Fitting a nanobody to a DUF4160 domain-containing protein

How do you cover a greasy patch of protein while also satisfying the charges around it? That is the problem posed by our target, a DUF4160 domain-containing protein from Cytophagaceae. The site is mostly helical, with leucine, valine and tyrosine lying among arginines and glutamates. Every structure here, and every effect on binding, comes from computation rather than experiment.

The target sequence is: MPKLLIYRAVWIFTIFGTDIFENRKHVHIGRKGTEQLCKVWLEPDVEMAKSGELSLSEQREVLQITVLYREELIQQWEQFLSGQKVEIIKIN

The starting nanobody is: EVQLVESGGRLVRTGGSLRLSCAASGLIFRYYPDSWFRQAPGKEREVVADILFPSGLTWHADFVKGRFTISRDNAKNTVYLQMNSLKPEDTAVYYCARHTKIGLILIYHWGQGTQVTVSS

Predicted structure:
């Protein structure tokens, strides 16, 4: 389960290994220890698919970061599918 | 560089309506949020609403839900805040903001603010 992006050392953006069979690119996001991560679509536009355990304020925050880093997250998704090493983006 | 200029703030009566505008100029970005924030005297700045470009997805704080609506005119590169059913507690300086990225670095751009005063 590769980490893609870490925002403020708190928010972890990841891909589940089983997601490689899904046609629509997305990321799962949560704080360390979150059991039900949110799911955010990357295509065609950034959109919350499932809120998981995130509050509305938290959903706002992760959607803003997802929008800003959409192109990088899509590139990381494609790297993961091709078996390439995915480097973590760290943002303060 | 991004420059943001708010306009439309004024004195209005309780129950009234007002539309704020935020005209953006400068560098063009492909994906970004625009936001309205407000700051009342003696209080911290708080987020009111967001709109994501290009999807148009919006978010509104609970304290303004059903009363305020954020929107965007892409042709004019302008973000709006429609404020209905105004209350005295809505009195504040309203700021627009754009959150952008250069490389991997996050950058917040702020307008100068526009004063909204709601009288009883």
């Amino acid at each position: 389960m590769p980490k893609l992006l870490i925002y403020r050392a708190v928010w972890i953006f990841t891909i589940f290994g089983t997601d490689i069979f899904e046609n629509r690119k997305h990321v799962h996001i949560g704080r360390k220890g979150t059991e039900q991560l949110c799911k955010v679509w990357l295509e065609p536009d950034v959109e919350m698919a499932k809120s998981g355990e995130l509050s509305l304020s938290e959903q706002r925050e992760v959607l803003q970061i997802t929008v800003l880093y959409r192109e990088e997250l899509i590139q990381q998704w494609e790297q993961f599918l091709s078996g390439q090493k995915v480097e973590i983006i760290k943002i303060n | 560089e991004v420059q943001l200029v708010e306009s439309g703030g004024r004195l209005v009566r309780t129950g009234g309506s007002l539309r704020l505008s935020c005209a953006a100029s400068g560098l063009i970005f492909r994906y970004y949020p625009d936001s309205w924030f407000r700051q009342a005297p003696g209080k911290e700045r708080e987020v009111v609403a967001d709109i994501l470009f290009p999807s148009g997805l919006t978010w509104h704080a609970d304290f303004v839900k059903g009363r305020f609506t954020i929107s965007r005119d892409n042709a004019k590169n302008t973000v709006y805040l429609q404020m209905n059913s105004l209350k005295p507690e809505d009195t504040a300086v309203y700021y627009c903001a754009r959150h952008t990225k250069i490389g991997l670095i996050l950058i917040y751009h702020w307008g100068q603010g526009t004063q909204v005063t709601v009288s009883s």

Numbering runs sequentially along each chain, with no antibody scheme. Substitutions are always in the binder, and each variant is compared with the best design so far, which we call the template.

We begin with P to S at position 33 and L to I at position 52. The proline, in CDR1, rests against target Q64 and L68, and the leucine, in CDR2, against target V67. In our computational screen, the pair is predicted to weaken binding. No reliable pose emerges. Either substitution might loosen the fit against the helix, and we keep the starting design.

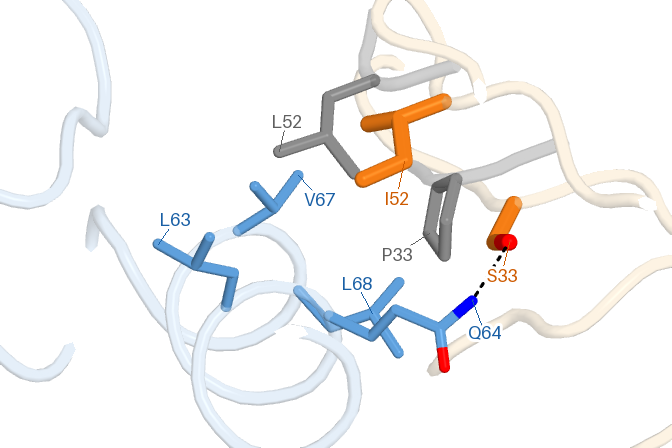
L to I at position 52 and P to S at position 33 near target Q64, V67 and L68, with old side chains gray, new ones orange and target residues blue. Each close-up shows one of several predicted models, with close polar atoms joined by dashes; the text counts only contacts that most of the models share.

Next come L to V at position 57 and L to M at position 106. In CDR2, L57 grazes target V46 and L63, while L106 in CDR3 lies against target Y69 and I91. In this variant, the modelled bond with the target is stronger than in the template. V57 brushes target V46 and E47, and M106 meets target Y7, L68 and Y69. Flexible methionine may settle more easily here than leucine, though we cannot separate the two substitutions. Both go forward.

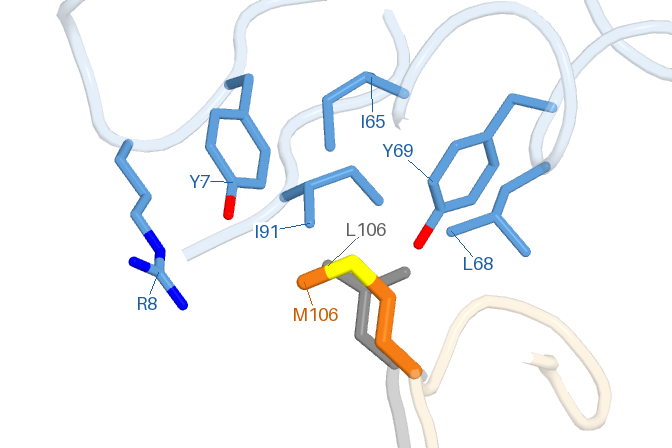
L to M at position 106, among target Y7, L68, Y69 and I91.

Now take R to A at position 30 and D to Y at position 50. R30, in CDR1, forms a salt bridge with target E71. D50, in CDR2, forms one with target R60 and hydrogen bonds to target Q64. With both substitutions in the sequence, affinity is expected to be far lower. The pose is uncertain, but removing two charge pairs is a plausible cause.

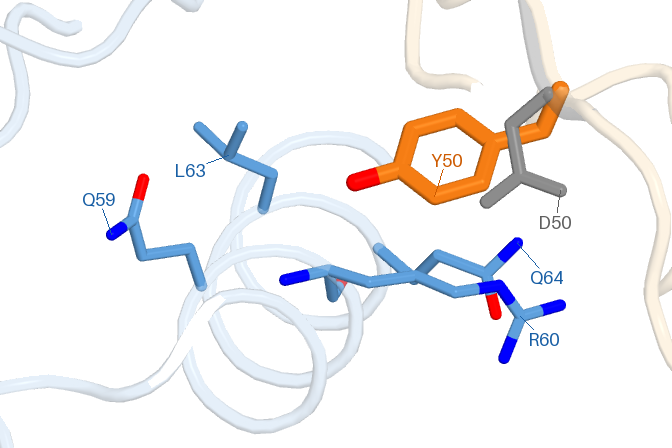
D to Y at position 50, laid onto the template's pose beside target R60 and Q64.

What about Y to F at position 32 with F to W at position 53? Both original rings only skim target V67. On a quick computational pass, this seems to hurt binding. The new rings remain marginal, and binder R30 and Y31 lose their contacts with target E71. The cost may therefore lie in a shift of CDR1.

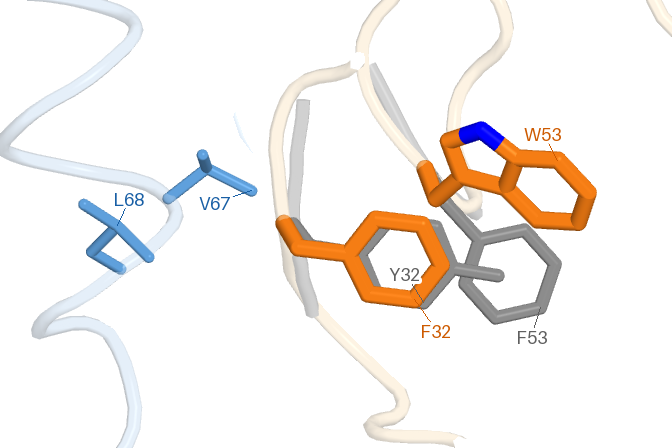
Y to F at position 32 and F to W at position 53, near target V67 and L68.

We turn to R to N at position 30 and T to L at position 100. The arginine pairs with target E71, and the CDR3 threonine just reaches target L68. The screen predicts much weaker binding. Without a dependable structure, we cannot tell whether the missing charge or the bulkier CDR3 residue matters.

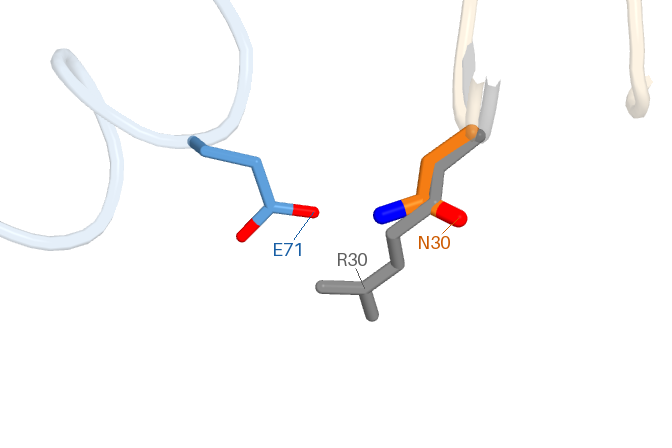
R to N at position 30, beside target E71.

Another variant combines R to K at position 30, opposite target E71, with P to K at position 54, where CDR2 brushes target D45. Its predicted hold on the target is far weaker than the template's, and no clear pose results. Lysine keeps the charge at position 30, so suspicion leans toward losing the proline, which may shape CDR2.

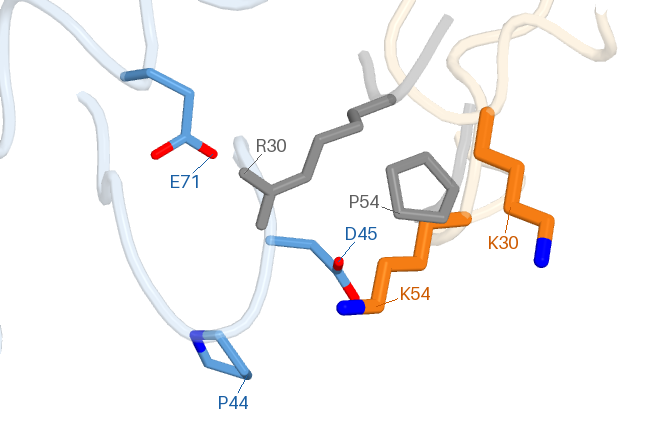
P to K at position 54 and R to K at position 30, with target P44, D45 and E71.

Consider Y to L at position 32 and Y to H at position 108. Both tyrosines sit at the fringe, the first by target V67 and the second by target R60 and Q64. Once these substitutions are in, computed affinity drops sharply. The variant cannot be placed reliably, and such faint original contacts do not explain the loss.

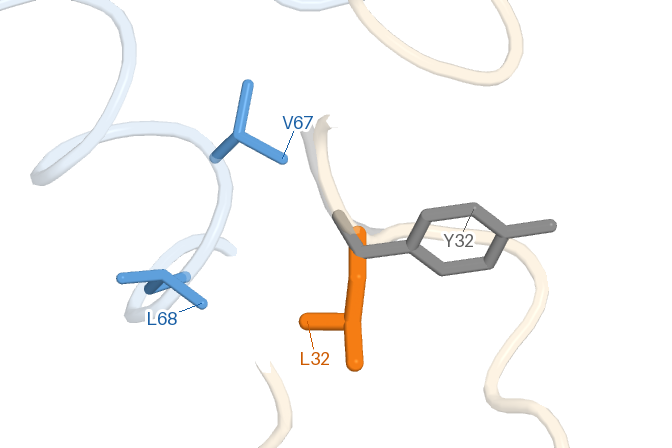
Y to L at position 32, near target V67 and L68.

Now we pair P to S at position 33 with H to G at position 99. In this template, the proline covers target Q64, V67 and L68, and the CDR3 histidine leans on that same L68. At a glance, the calculation says this hurts binding badly. There is no trustworthy pose, but smaller, more flexible residues could leave the helix poorly covered.

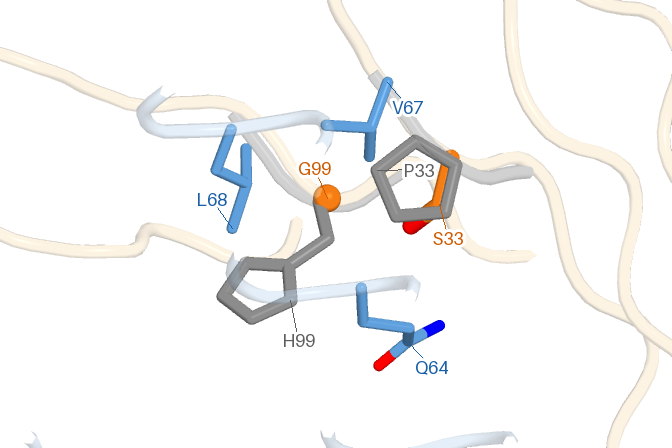
P to S at position 33 and H to G at position 99, overlaid on the template's pose with target Q64, V67 and L68.

Next are R to D at position 30 and H to L at position 99, replacing the partners of target E71 and L68, respectively. In our screen, the pair is predicted to strengthen binding. D30 makes no lasting contact, while L99 lies against target Q64 and L68. A backbone hydrogen bond to target Y69 passes from binder L104 to G103. Leucine probably suits this partly nonpolar surface, although its effect is not isolated. Evidently the salt bridge from position 30 can be spared. Both substitutions join the template.

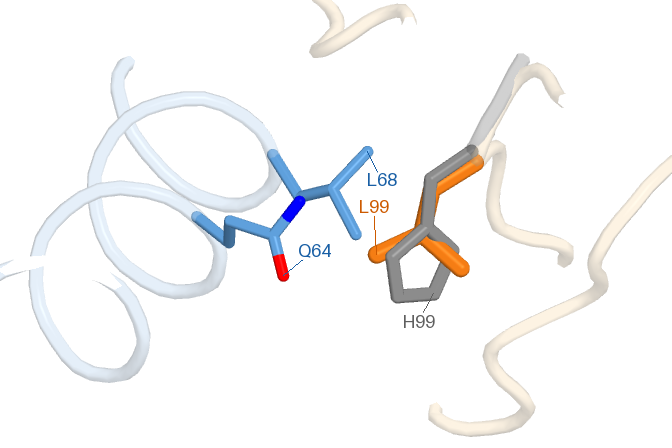
H to L at position 99, beside target Q64 and L68.

Within CDR1, we try Y to D at position 31 and P to H at position 33. The tyrosine contacts target V67, R70 and E71, hydrogen bonding to the arginine, and the proline sits over target Q64, V67 and L68. In this variant, modelled binding is far weaker than in the template. The pose is unresolved. Aspartate might be repelled by target E71, and histidine might crowd the helix.

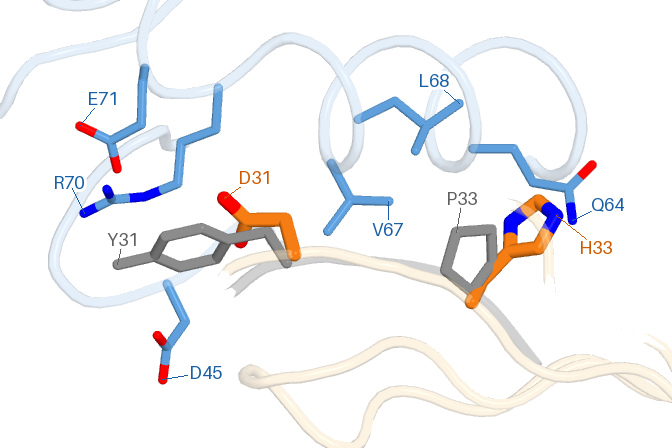
P to H at position 33 and Y to D at position 31, laid onto the template's pose near target Q64, V67, R70 and E71.

Over in CDR2, take P to E at position 54 and S to E at position 55. Both original residues touch target D45, and the serine hydrogen bonds to the backbone of target V46. With the glutamates in place, expected affinity is much lower. We get no convincing structure, but repulsion from target D45 is a natural reading.

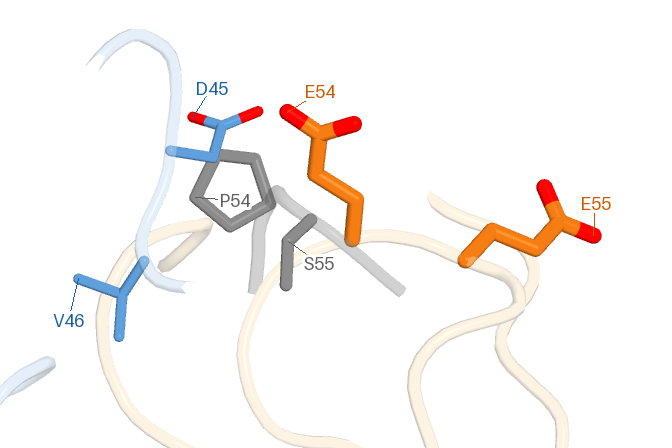
S to E at position 55 and P to E at position 54, overlaid on the template's pose by target D45 and V46.

Then come D to Y at position 50 and K to W at position 101. D50 engages target R60 and Q64. K101, in CDR3, stretches across target L68 and Y69 to form a salt bridge with target E72. A quick look at the prediction suggests severe harm to binding. The geometry is unknown, but both aromatic replacements are bulky, and neither can supply the lost charge.

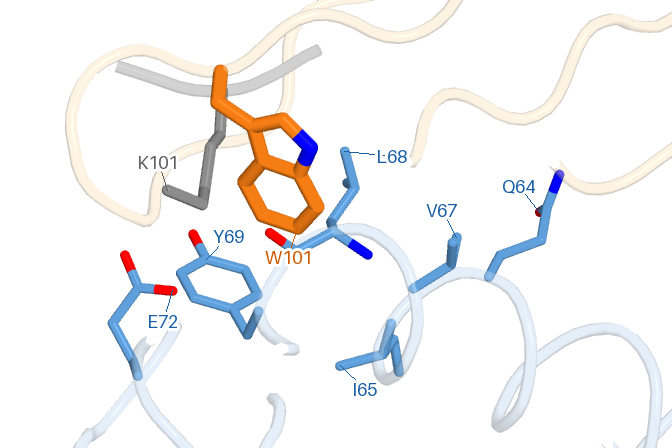
K to W at position 101, laid onto the template's pose with target L68, Y69 and E72.

What about P to I at position 33 with M to L at position 106? The proline contacts target Q64, V67 and L68, and the methionine contacts target Y7, L68 and Y69. The screen predicts weaker binding. I33 keeps the proline's partners, whereas L106 no longer reaches target Y7. The cost could be lost rigidity in CDR1 or a poorer fit in CDR3.

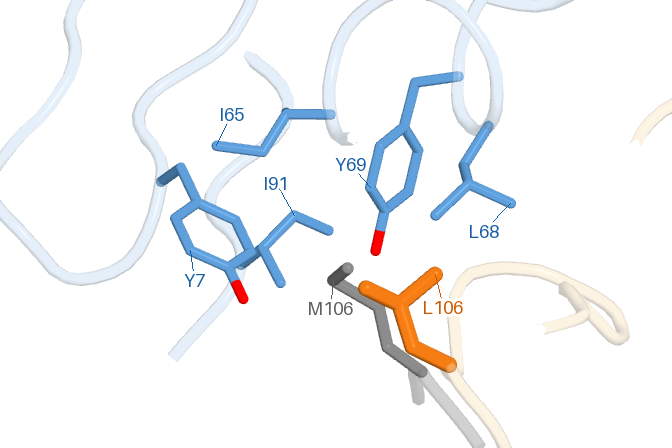
M to L at position 106, among target Y7, L68 and Y69.

Now consider V to I at position 57 and M to P at position 106. The valine only skims target V46 and E47, while the methionine lies against target Y7, L68 and Y69. Here the computed bond with the target is stronger than in the template. I57 settles against target E47, and P106 makes only glancing contacts. Elsewhere, binder L52 gains contact with target V67, and binder K101 hydrogen bonds to the backbone of target L68. The hydrogen bond to target Y69 returns to binder L104, though binder W59 loses one to target L56. Proline may help by shaping CDR3, and isoleucine by reaching further. We carry both forward.

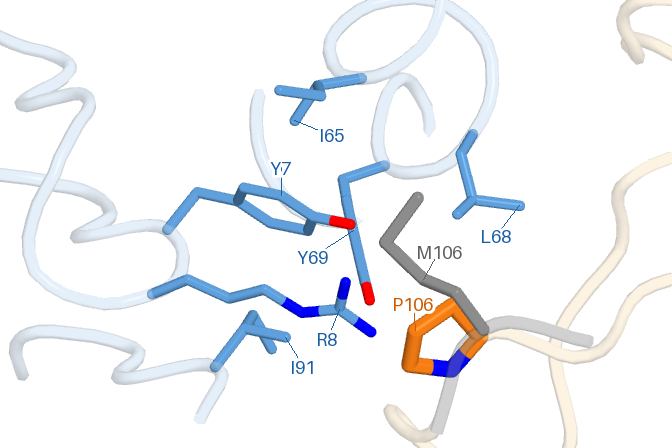
M to P at position 106, near target Y7, R8, L68, Y69 and I91.

Our next pair is D to H at position 50 and L to I at position 104. The aspartate holds target R60 and Q64, and the CDR3 leucine nestles among target Y69, E72, I89 and I91. Once both are replaced, predicted affinity is far lower. No pose is well supported. As with tyrosine at position 50, the missing negative charge is a likely cause, though isoleucine's different branching could contribute.

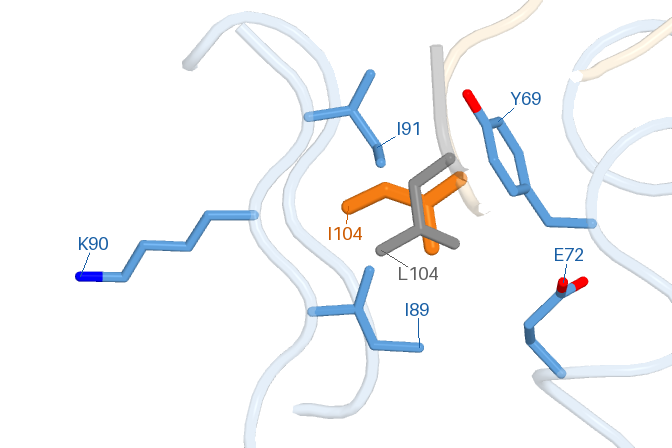
L to I at position 104, overlaid on the template's pose with target Y69, E72, I89 and I91.

Take Y to V at position 32 and K to N at position 101. The tyrosine grazes target V67, and the lysine engages target L68, Y69 and E72. On a quick computational pass, this seems to hurt binding greatly. The arrangement is uncertain. Asparagine lacks lysine's reach and charge, but position 32 may matter too, since every variant altering it has ranked lower.

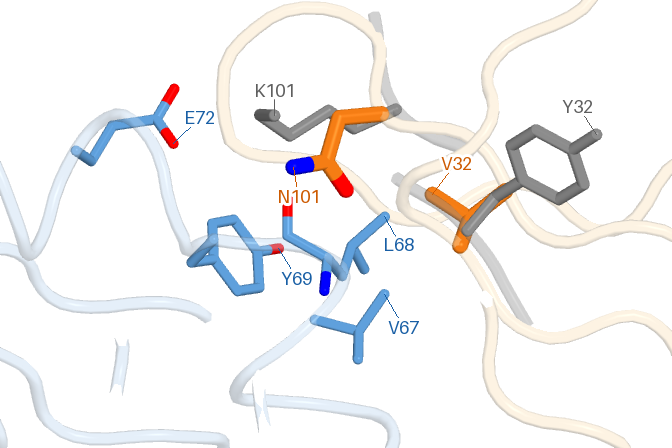
K to N at position 101 and Y to V at position 32, laid onto the template's pose beside target V67, L68, Y69 and E72.

We move to P to V at position 33 and I to V at position 57. The proline now rests on target Q64 and V67, and the isoleucine on target E47. In our screen, these are predicted to weaken binding. V33 keeps only target Q64, and V57 scarcely reaches target E47. Binder D30 also comes close to the like charge of target E71. Thinner packing and repulsion could both play a part.

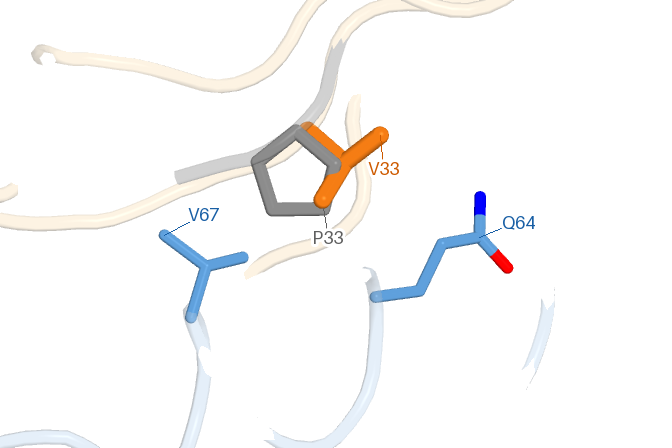
P to V at position 33, beside target Q64 and V67.

Now take I to T at position 28 and Y to R at position 31. In CDR1, I28 has no persistent target contact, while Y31 lies against target R70 and hydrogen bonds to it. In this variant, the modelled bond is weaker than in the template. R31 gains a salt bridge to target E71 but sits near the positive target R70, and binder L104 loses contact with target I91. The new charge pair apparently does not repay those costs, although position 28 may also contribute.

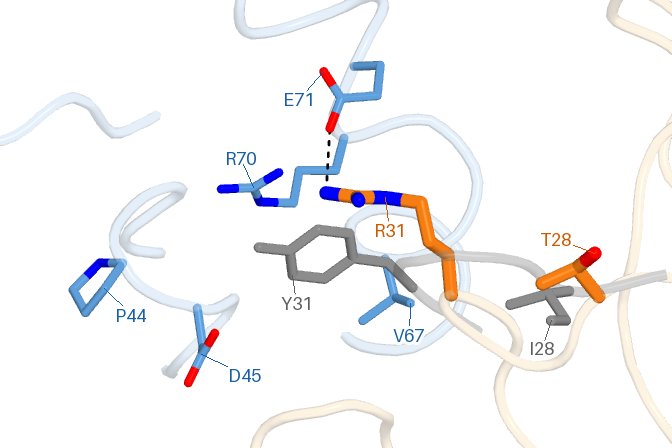
Y to R at position 31 and I to T at position 28, with target D45, R70 and E71.

The best design overall therefore carries R to D at position 30, L to I at position 57, H to L at position 99 and L to P at position 106. It is predicted to bind far better than the start, with moderate confidence in the modelled interface.

Its sequence is: EVQLVESGGRLVRTGGSLRLSCAASGLIFDYYPDSWFRQAPGKEREVVADILFPSGITWHADFVKGRFTISRDNAKNTVYLQMNSLKPEDTAVYYCARLTKIGLIPIYHWGQGTQVTVSS

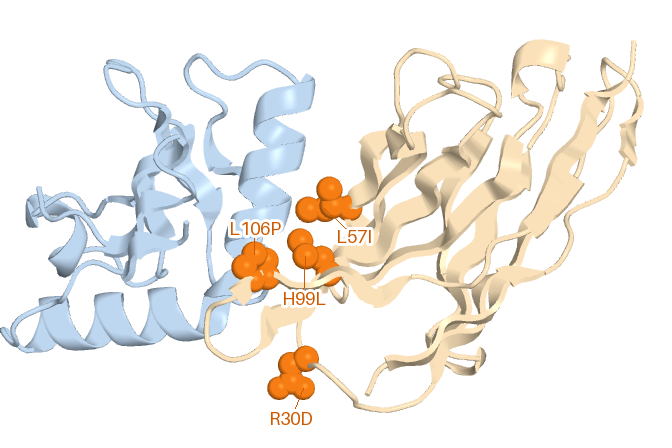
The whole final complex, with the target pale blue, the binder pale orange and the side chains that differ from the start as orange spheres.

So what does this target want? Because the substitutions come in pairs, each preference is an inference. The predictions favor two matched charges: binder D50 against target R60, which binder V47 and W59 also contact, and the long, positive binder K101 against target E72. Between these, they favor nonpolar cover for target Q64, V67 and L68, supplied by binder P33, L52 and L99. Binder L104 extends that cover to target Y69, I89 and I91.

Around the edges, the favored binder has tyrosine at position 31 against target R70, isoleucine at 57 against target E47, and compact, uncharged residues at 54 and 55 beside target D45. It keeps tyrosine at 32, accepts proline at 106 and needs no salt bridge from 30. The predictions argue against replacing binder P33, removing the charge at 50 or 101, and placing like charges beside target D45 or R70.